The binder covers a mostly helical face of a Roadblock/LAMTOR2 domain-containing protein from Methanoregulaceae, along with a neighboring loop and strand. It is a 68-residue minibinder that meets this surface with its helices 1 and 3.

Target sequence: MLKEKIKGYIERIKRIEGILDCALISRDGIMLGKSWEGEFNEPWLAAMCATLFASAESTSAILKLQPPDAVSIMIREKTIMVLGAGEKLLIVAIIGNAGTAAPGIPQLEGLAREIGGSF

Starting binder sequence: SPEAPDAYMLRVFKILFKAEAEAIRYLKPSPEVSRIVEELFRDLDRAETANEAIEARQKFYRALRALQ

A model of the two together, with the target as the first chain:
Amino acid sequence: MLKEKIKGYIERIKRIEGILDCALISRDGIMLGKSWEGEFNEPWLAAMCATLFASAESTSAILKLQPPDAVSIMIREKTIMVLGAGEKLLIVAIIGNAGTAAPGIPQLEGLAREIGGSF
Amino acid sequence: SPEAPDAYMLRVFKILFKAEAEAIRYLKPSPEVSRIVEELFRDLDRAETANEAIEARQKFYRALRALQ
Repeated sequence: MLKEKIKGYIERIKRIEGILDCALISRDGIMLGKSWEGEFNEPWLAAMCATLFASAESTSAILKLQPPDAVSIMIREKTIMVLGAGEKLLIVAIIGNAGTAAPGIPQLEGLAREIGGSF
Repeated sequence: SPEAPDAYMLRVFKILFKAEAEAIRYLKPSPEVSRIVEELFRDLDRAETANEAIEARQKFYRALRALQ
């Protein structure tokens, strides 16, 4: 089932070194699944991340550059990374500590391509 | 003055989603895209909750995909 497939991918992303939490959302801004146990406004987060990524796409287009592979929000202890996962989906990942050079980022990028090919 | 969280997010989403759509209209100008953008603006103006604004954005992207 689609829900089990999404849950399986969430679990695989969460196992990547340095990933604290993650979510899978549609580019339309629909929350498909998340690893967080805490309460937050899921529709608001999904919509905000989707519009953020779409704005980054527009920025690259204005500069006549390739679309972004990812957008990173770097804060002191963490990085929030929003990655393209094919043409329909985005991954949101919270990365701890060494966010700019985290060893798990290549695995995350590879999984994003796999997820995009699967939907 | 304090603002209810939903009213605040509705106002934020109206601003962001209009700017997002204007960028798309500028980058891919056509009569069809313009009609879809104007429909989004009407839906956002009528939205009374943050979730209604989010639904308007979802509808906007469905319409854009149908052009392809």

The target's helical face runs from nonpolar P43, W44, A47 and M48, past T51 and A54, to S58, A61 and I62. Its loop carries R27 and D28, and the strand carries I30. Every structure here is modeled, and every statement about binding is a prediction drawn from the modeled interface, not a measurement. Each step mutates the best design so far and is compared with it.

Q: In step 1, what do F13W and A23E in binder helix 1 do?

A: The variant ranks far lower and has no reliable pose. Binder F13 rests against target W44, A47 and M48, where tryptophan may be too bulky. A23E also puts a charge near target S58, so either mutation could be responsible.

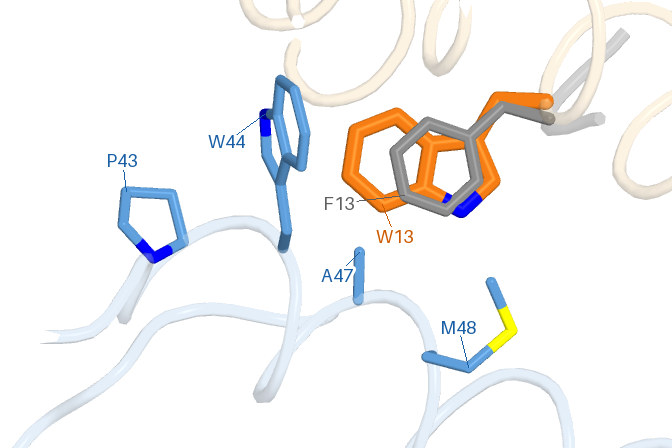
F13W is shown near target W44, A47 and M48, with the old side chain gray, the new one orange and target residues blue. The close-ups each come from a single predicted structure, whose polar contacts are dashed; the text follows the consensus of the predictions, so the two can differ.

Q: In step 2, what follows from Y61S in helix 3?

A: Predicted affinity increases, and this becomes the best design so far. The tyrosine only grazes target D28 and A54, whereas serine sits against D28 and hydrogen-bonds to it. A short hydroxyl side chain seems to suit this carboxylate, even though binder Q58 loses its own contact with D28.

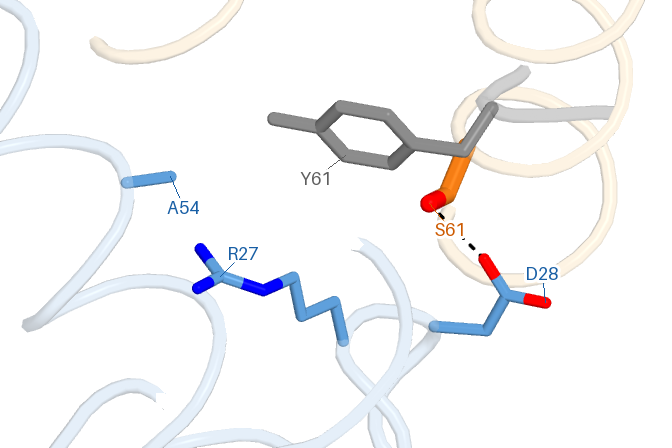
Y61S is shown beside target R27, D28 and A54.

Q: How does step 3 fare with E20K, I54V, Q58Y and R65K?

A: It is predicted to bind much worse, with no dependable placement on the target. The mutations reverse the charge of the hydrogen-bond partner of target T51, shorten the side chain covering target P43, W44 and A47, add bulk by target I30 and alter the salt bridge partner of target D28. Their effects cannot be separated.

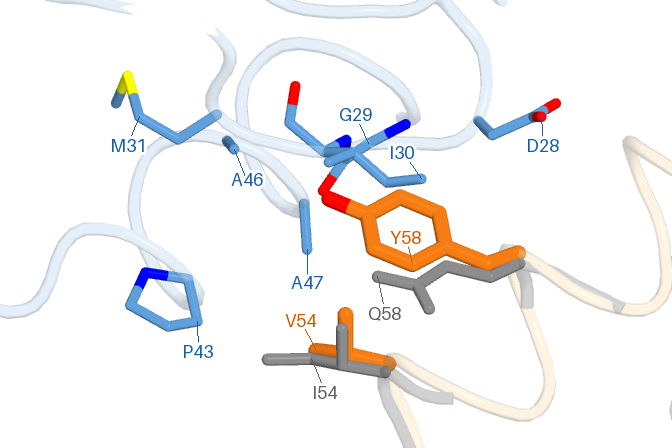
Q58Y and I54V are overlaid on the earlier pose, near target D28, I30, P43 and A47.

Q: Step 4 makes K18R and A23S in helix 1. What happens?

A: The pair is predicted to be advantageous and is carried forward. Binder A23 hardly reaches target S58, but serine adds a hydroxyl that hydrogen-bonds to it. Position 18 has no lasting target contact before or after, so the new bond is the likelier cause, though it is not tested alone.

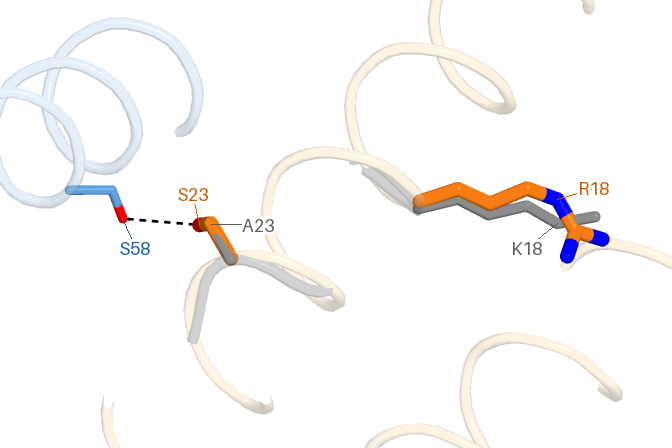
A23S and K18R are shown with target S58.

Q: What comes of A21G and N51G in step 5?

A: Predicted affinity decreases sharply. Binder A21 has no steady target contact to lose, while N51 gives up a faint touch on target P43 and W44. Binder L16 also slips off target T51. Glycine favors helices poorly, so these mutations may loosen both binding helices.

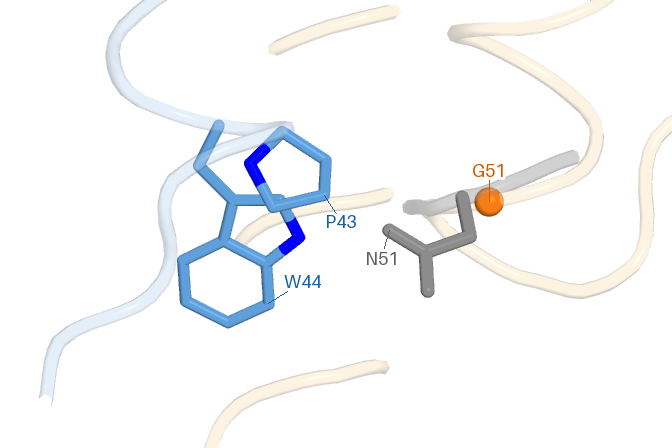
N51G is shown near target P43 and W44.

Q: In step 6, how do R57L and Q58N in helix 3 compare?

A: They rank far lower, and the model finds no convincing pose. Binder R57 hydrogen-bonds to the backbone of target R27 and D28 and lies against target A50 and T51. Leucine cannot donate those bonds, a plausible cause, although the shorter N58 may also lose touch with target I30.

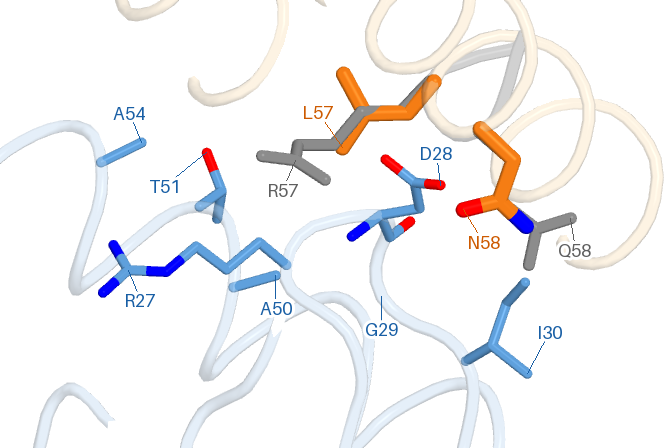
R57L and Q58N are overlaid on the earlier pose, near target R27, D28, I30 and T51.

Q: Step 7 combines F13S, L16K, N51T and R57Y. What is the result?

A: The set is predicted to be very damaging, leaving the pose uncertain. Serine removes the ring lying on target W44, A47 and M48, and lysine brings charge to target M48 and T51. Tyrosine replaces the arginine that grips the target loop. Any of these could matter, probably more than the peripheral N51T.

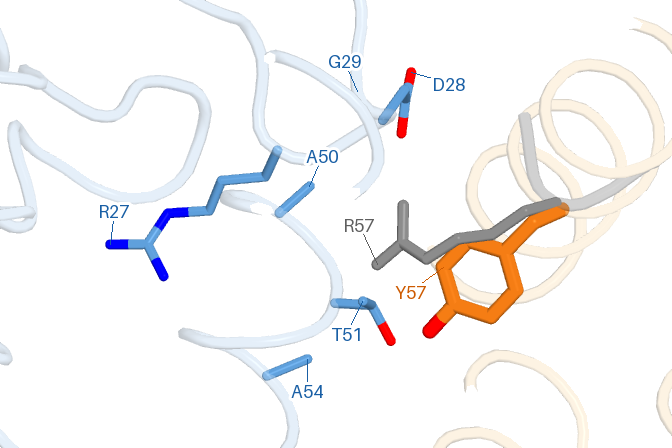
R57Y is overlaid on the earlier pose, near target R27, D28, A50 and T51.

Q: What do P5A, F17L, E20H and A50M do in step 8?

A: The design is predicted to bind far worse. Binder L17 misses target T51, which F17 touches, and H20 keeps target A54 but loses the glutamate's hydrogen bond to T51. Binder A5 no longer brushes target W44, while M50 stays on it. Binder F13 also leaves target W44, and L16 leaves M48 and T51. Helix 1 appears to loosen, and a new hydrogen bond from binder R57 to target T51 does not compensate.

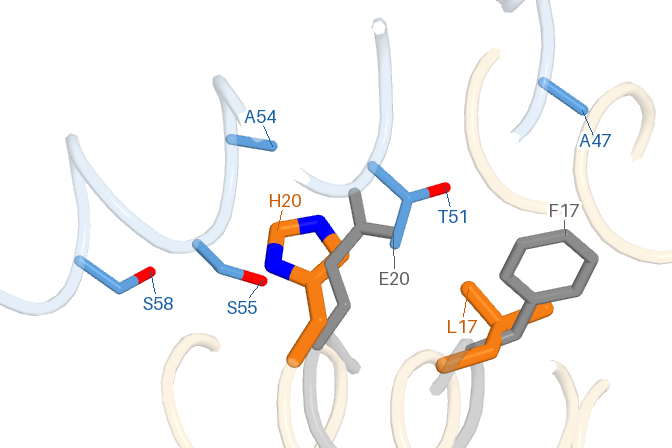
E20H and F17L are shown near target A47, T51 and A54.

Q: Where does step 9 rank with A50F, N51E, R57Q and S61H?

A: It ranks much lower, without a trustworthy pose. These helix 3 mutations put bulk and charge near target W44 and replace both R57 and S61, which hydrogen-bond to the target loop. Disrupting those bonds is a reasonable but unisolated explanation.

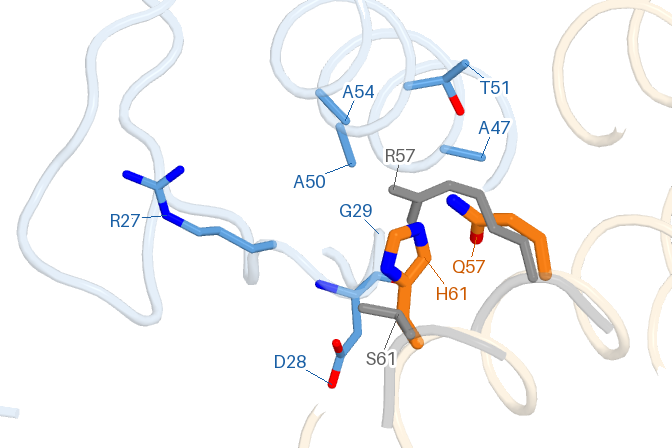
R57Q and S61H are shown near target R27, D28 and T51.

Q: Step 10 makes only E20F, in helix 1. What happens?

A: Predicted affinity decreases steeply, and no clear pose emerges. Binder E20 lies against target T51 and A54 and hydrogen-bonds to T51. Phenylalanine is bulkier and cannot form that bond, suggesting that this spot needs a slim polar side chain.

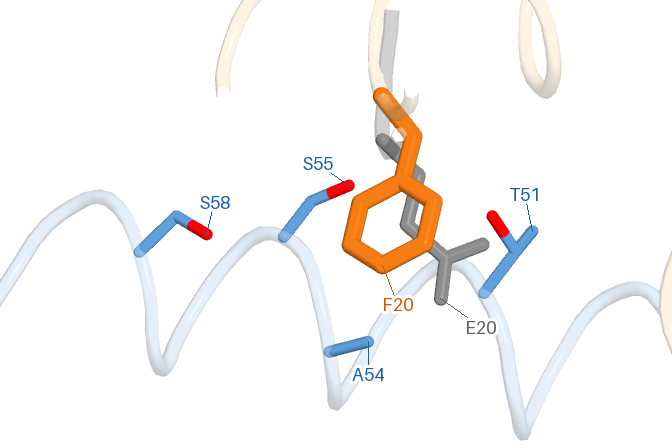
E20F is overlaid on the earlier pose, near target T51, A54, S55 and S58.

Q: In step 11, what is the effect of F13H, E20D, A50V and R62Q?

A: The variant is predicted to bind much worse and cannot be placed with confidence. Aspartate keeps the charge of binder E20 but may not reach target T51, and histidine makes the contact with target W44, A47 and M48 more polar. The mutations beside target W44 and D28, A50V and R62Q, could also contribute.

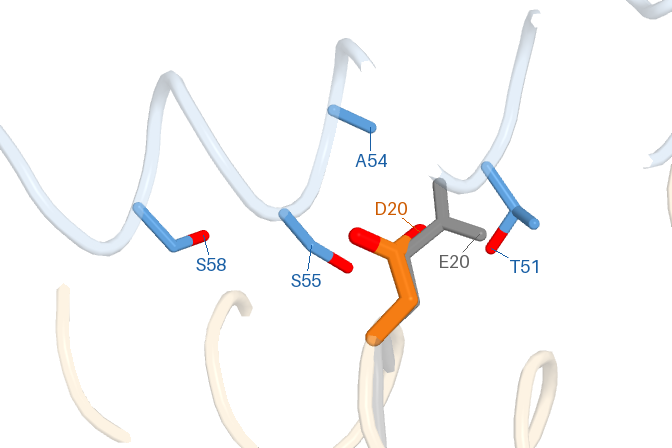
E20D is overlaid on the earlier pose, near target T51 and A54.

Q: How do F13M, L27E, A50F and R65Y fare in step 12?

A: Together they rank far lower, with no reliable pose. F13M and A50F reshape the packing around target W44, L27E brings charge to target S58 and A61, and R65Y removes the positive partner of target D28. No single cause can be assigned.

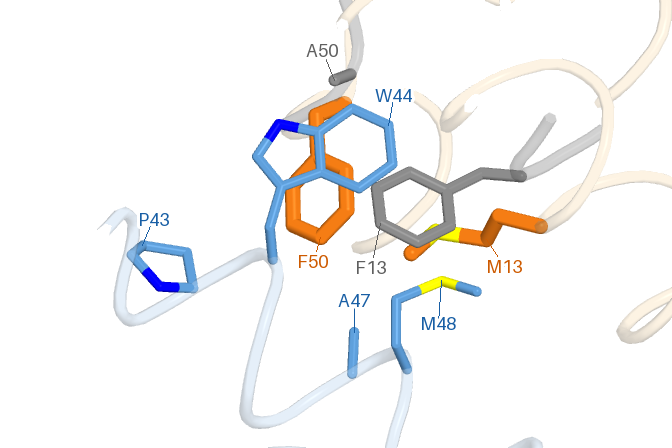
F13M and A50F are shown near target P43, W44, A47 and M48.

Q: What does L27H, in helix 1, do in step 13?

A: It is predicted to bind worse. Leucine touches target S58 and A61, whereas histidine keeps only A61. A flat, polar ring probably fits this patch less well than a branched aliphatic side chain.

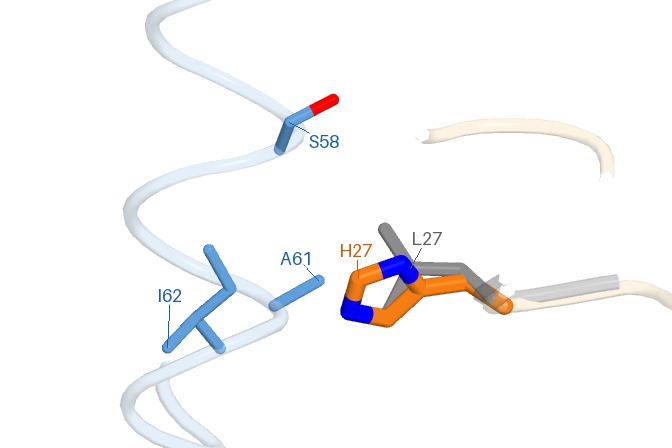
L27H is shown beside target S58, A61 and I62.

Q: Step 14 brings P5D, I15T, E39Q and A50T. What follows?

A: Predicted affinity increases, and all four mutations join the best design so far. Binder T50 keeps the alanine's contact with target W44 and adds a hydrogen bond to it. Position 5 still only brushes W44, and positions 15 and 39 make no steady target contact. The threonine hydroxyl is the most visible explanation, but the gain belongs to the group.

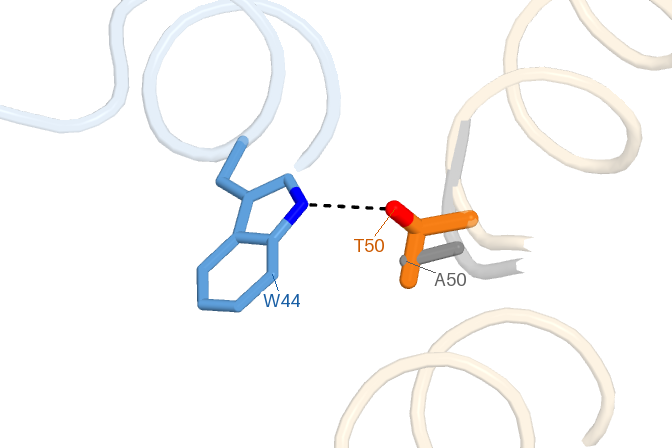
A50T is shown beside target W44.

Q: In step 15, what comes of R62N in helix 3?

A: It ranks far lower, and the pose becomes uncertain. Binder R62 only grazes target D28, so the contacts do not explain a loss this large. Positive charge near that aspartate may help.

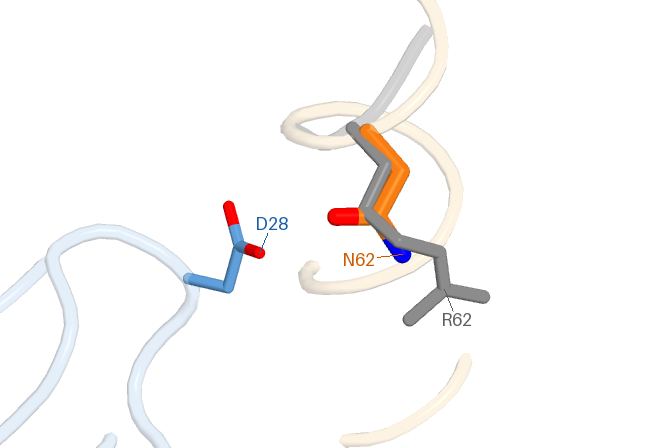
R62N is overlaid on the earlier pose, near target D28.

Q: What do D5F and Q58W do in step 16?

A: The pair is predicted to be highly damaging and yields no dependable pose. Binder D5 lies at the fringe of target W44, while Q58 rests on target I30. Tryptophan may crowd the strand there, though the phenylalanine's share is unknown.

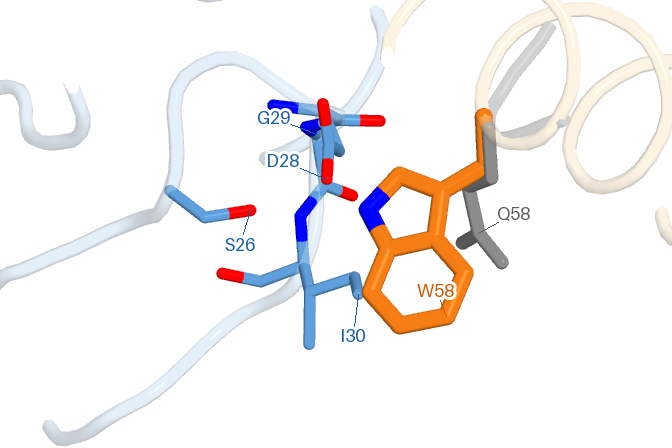
Q58W is overlaid on the earlier pose, near target D28, G29 and I30.

Q: How does step 17 turn out with R65L in helix 3?

A: Predicted affinity decreases greatly. The salt bridge from binder R65 to target D28 disappears, and leucine merely brushes target E87. Binder R62 takes over the bridge and Y26 gains target I62, but binder L27 leaves target S58 and I54 leaves P43 and W44. R65 thus seems to help seat the whole binder.

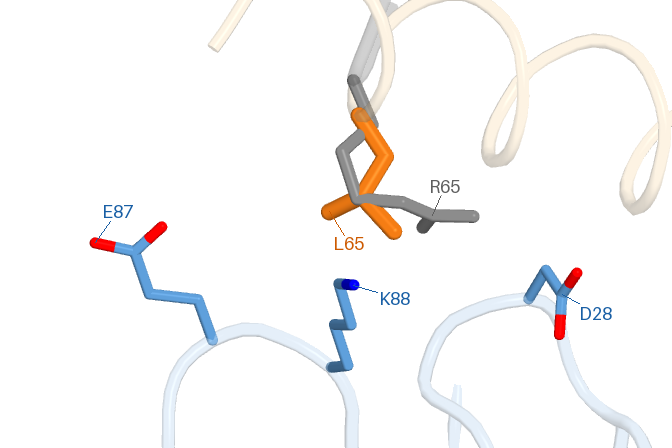
R65L is shown near target D28, E87 and K88.

Q: In step 18, what is the effect of L27W in helix 1?

A: The variant is predicted to bind far worse. Tryptophan retains the leucine's contacts with target A61 and I62 but loses S58, as histidine does. Both rings appear to fit this patch poorly.

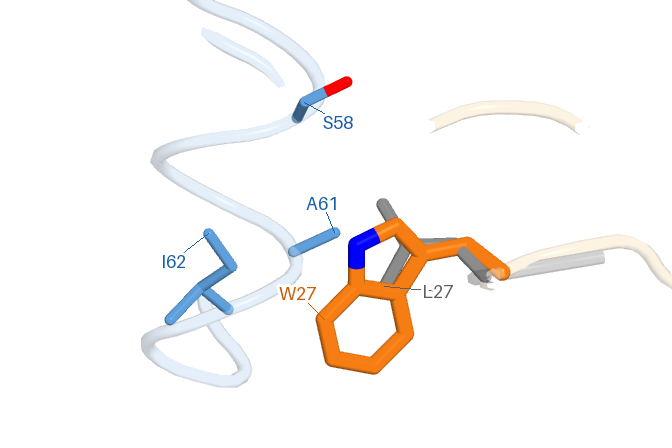
L27W is shown beside target S58, A61 and I62.

The best design overall comes from step 14 and carries P5D, I15T, K18R, A23S, E39Q, A50T and Y61S. It ranks far higher than the start, and its modeled interface is confident.

Final binder sequence: SPEADDAYMLRVFKTLFRAEAESIRYLKPSPEVSRIVEQLFRDLDRAETTNEAIEARQKFSRALRALQ

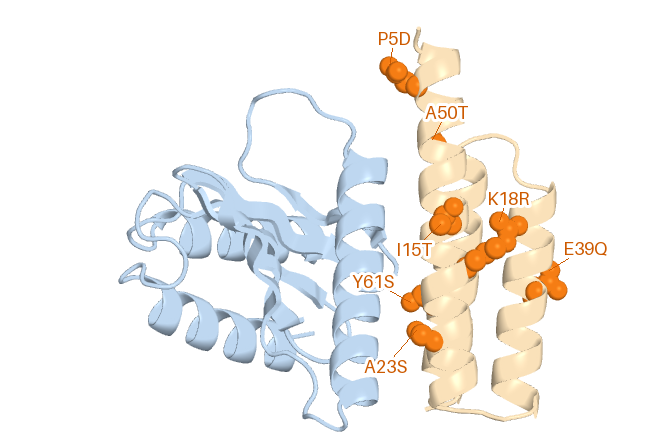
The final complex is shown with the target pale blue, the binder pale orange and side chains that differ from the start as orange spheres.

The predictions favor a nonpolar core, with binder M9, F13, L16, F17 and I54 covering the target's helical face from P43 to T51. They also favor glutamate at binder 20 for target T51 and leucine at 27 for target S58, A61 and I62. At the target loop, they favor arginine at binder 57 for backbone hydrogen bonds and at 62 and 65 near D28, with Q58 against target I30.

Small hydroxyl side chains feature in every predicted gain: binder S61 pairs with target D28, S23 with S58 and T50 with W44, though only S61 is tested alone. The predictions argue against rings at binder 20 or 27 and against removing the arginines near target D28. Less certainly, since these mutations come in groups, they disfavor replacing F13 or R57, adding bulk at 58 and putting glycine in the binding helices.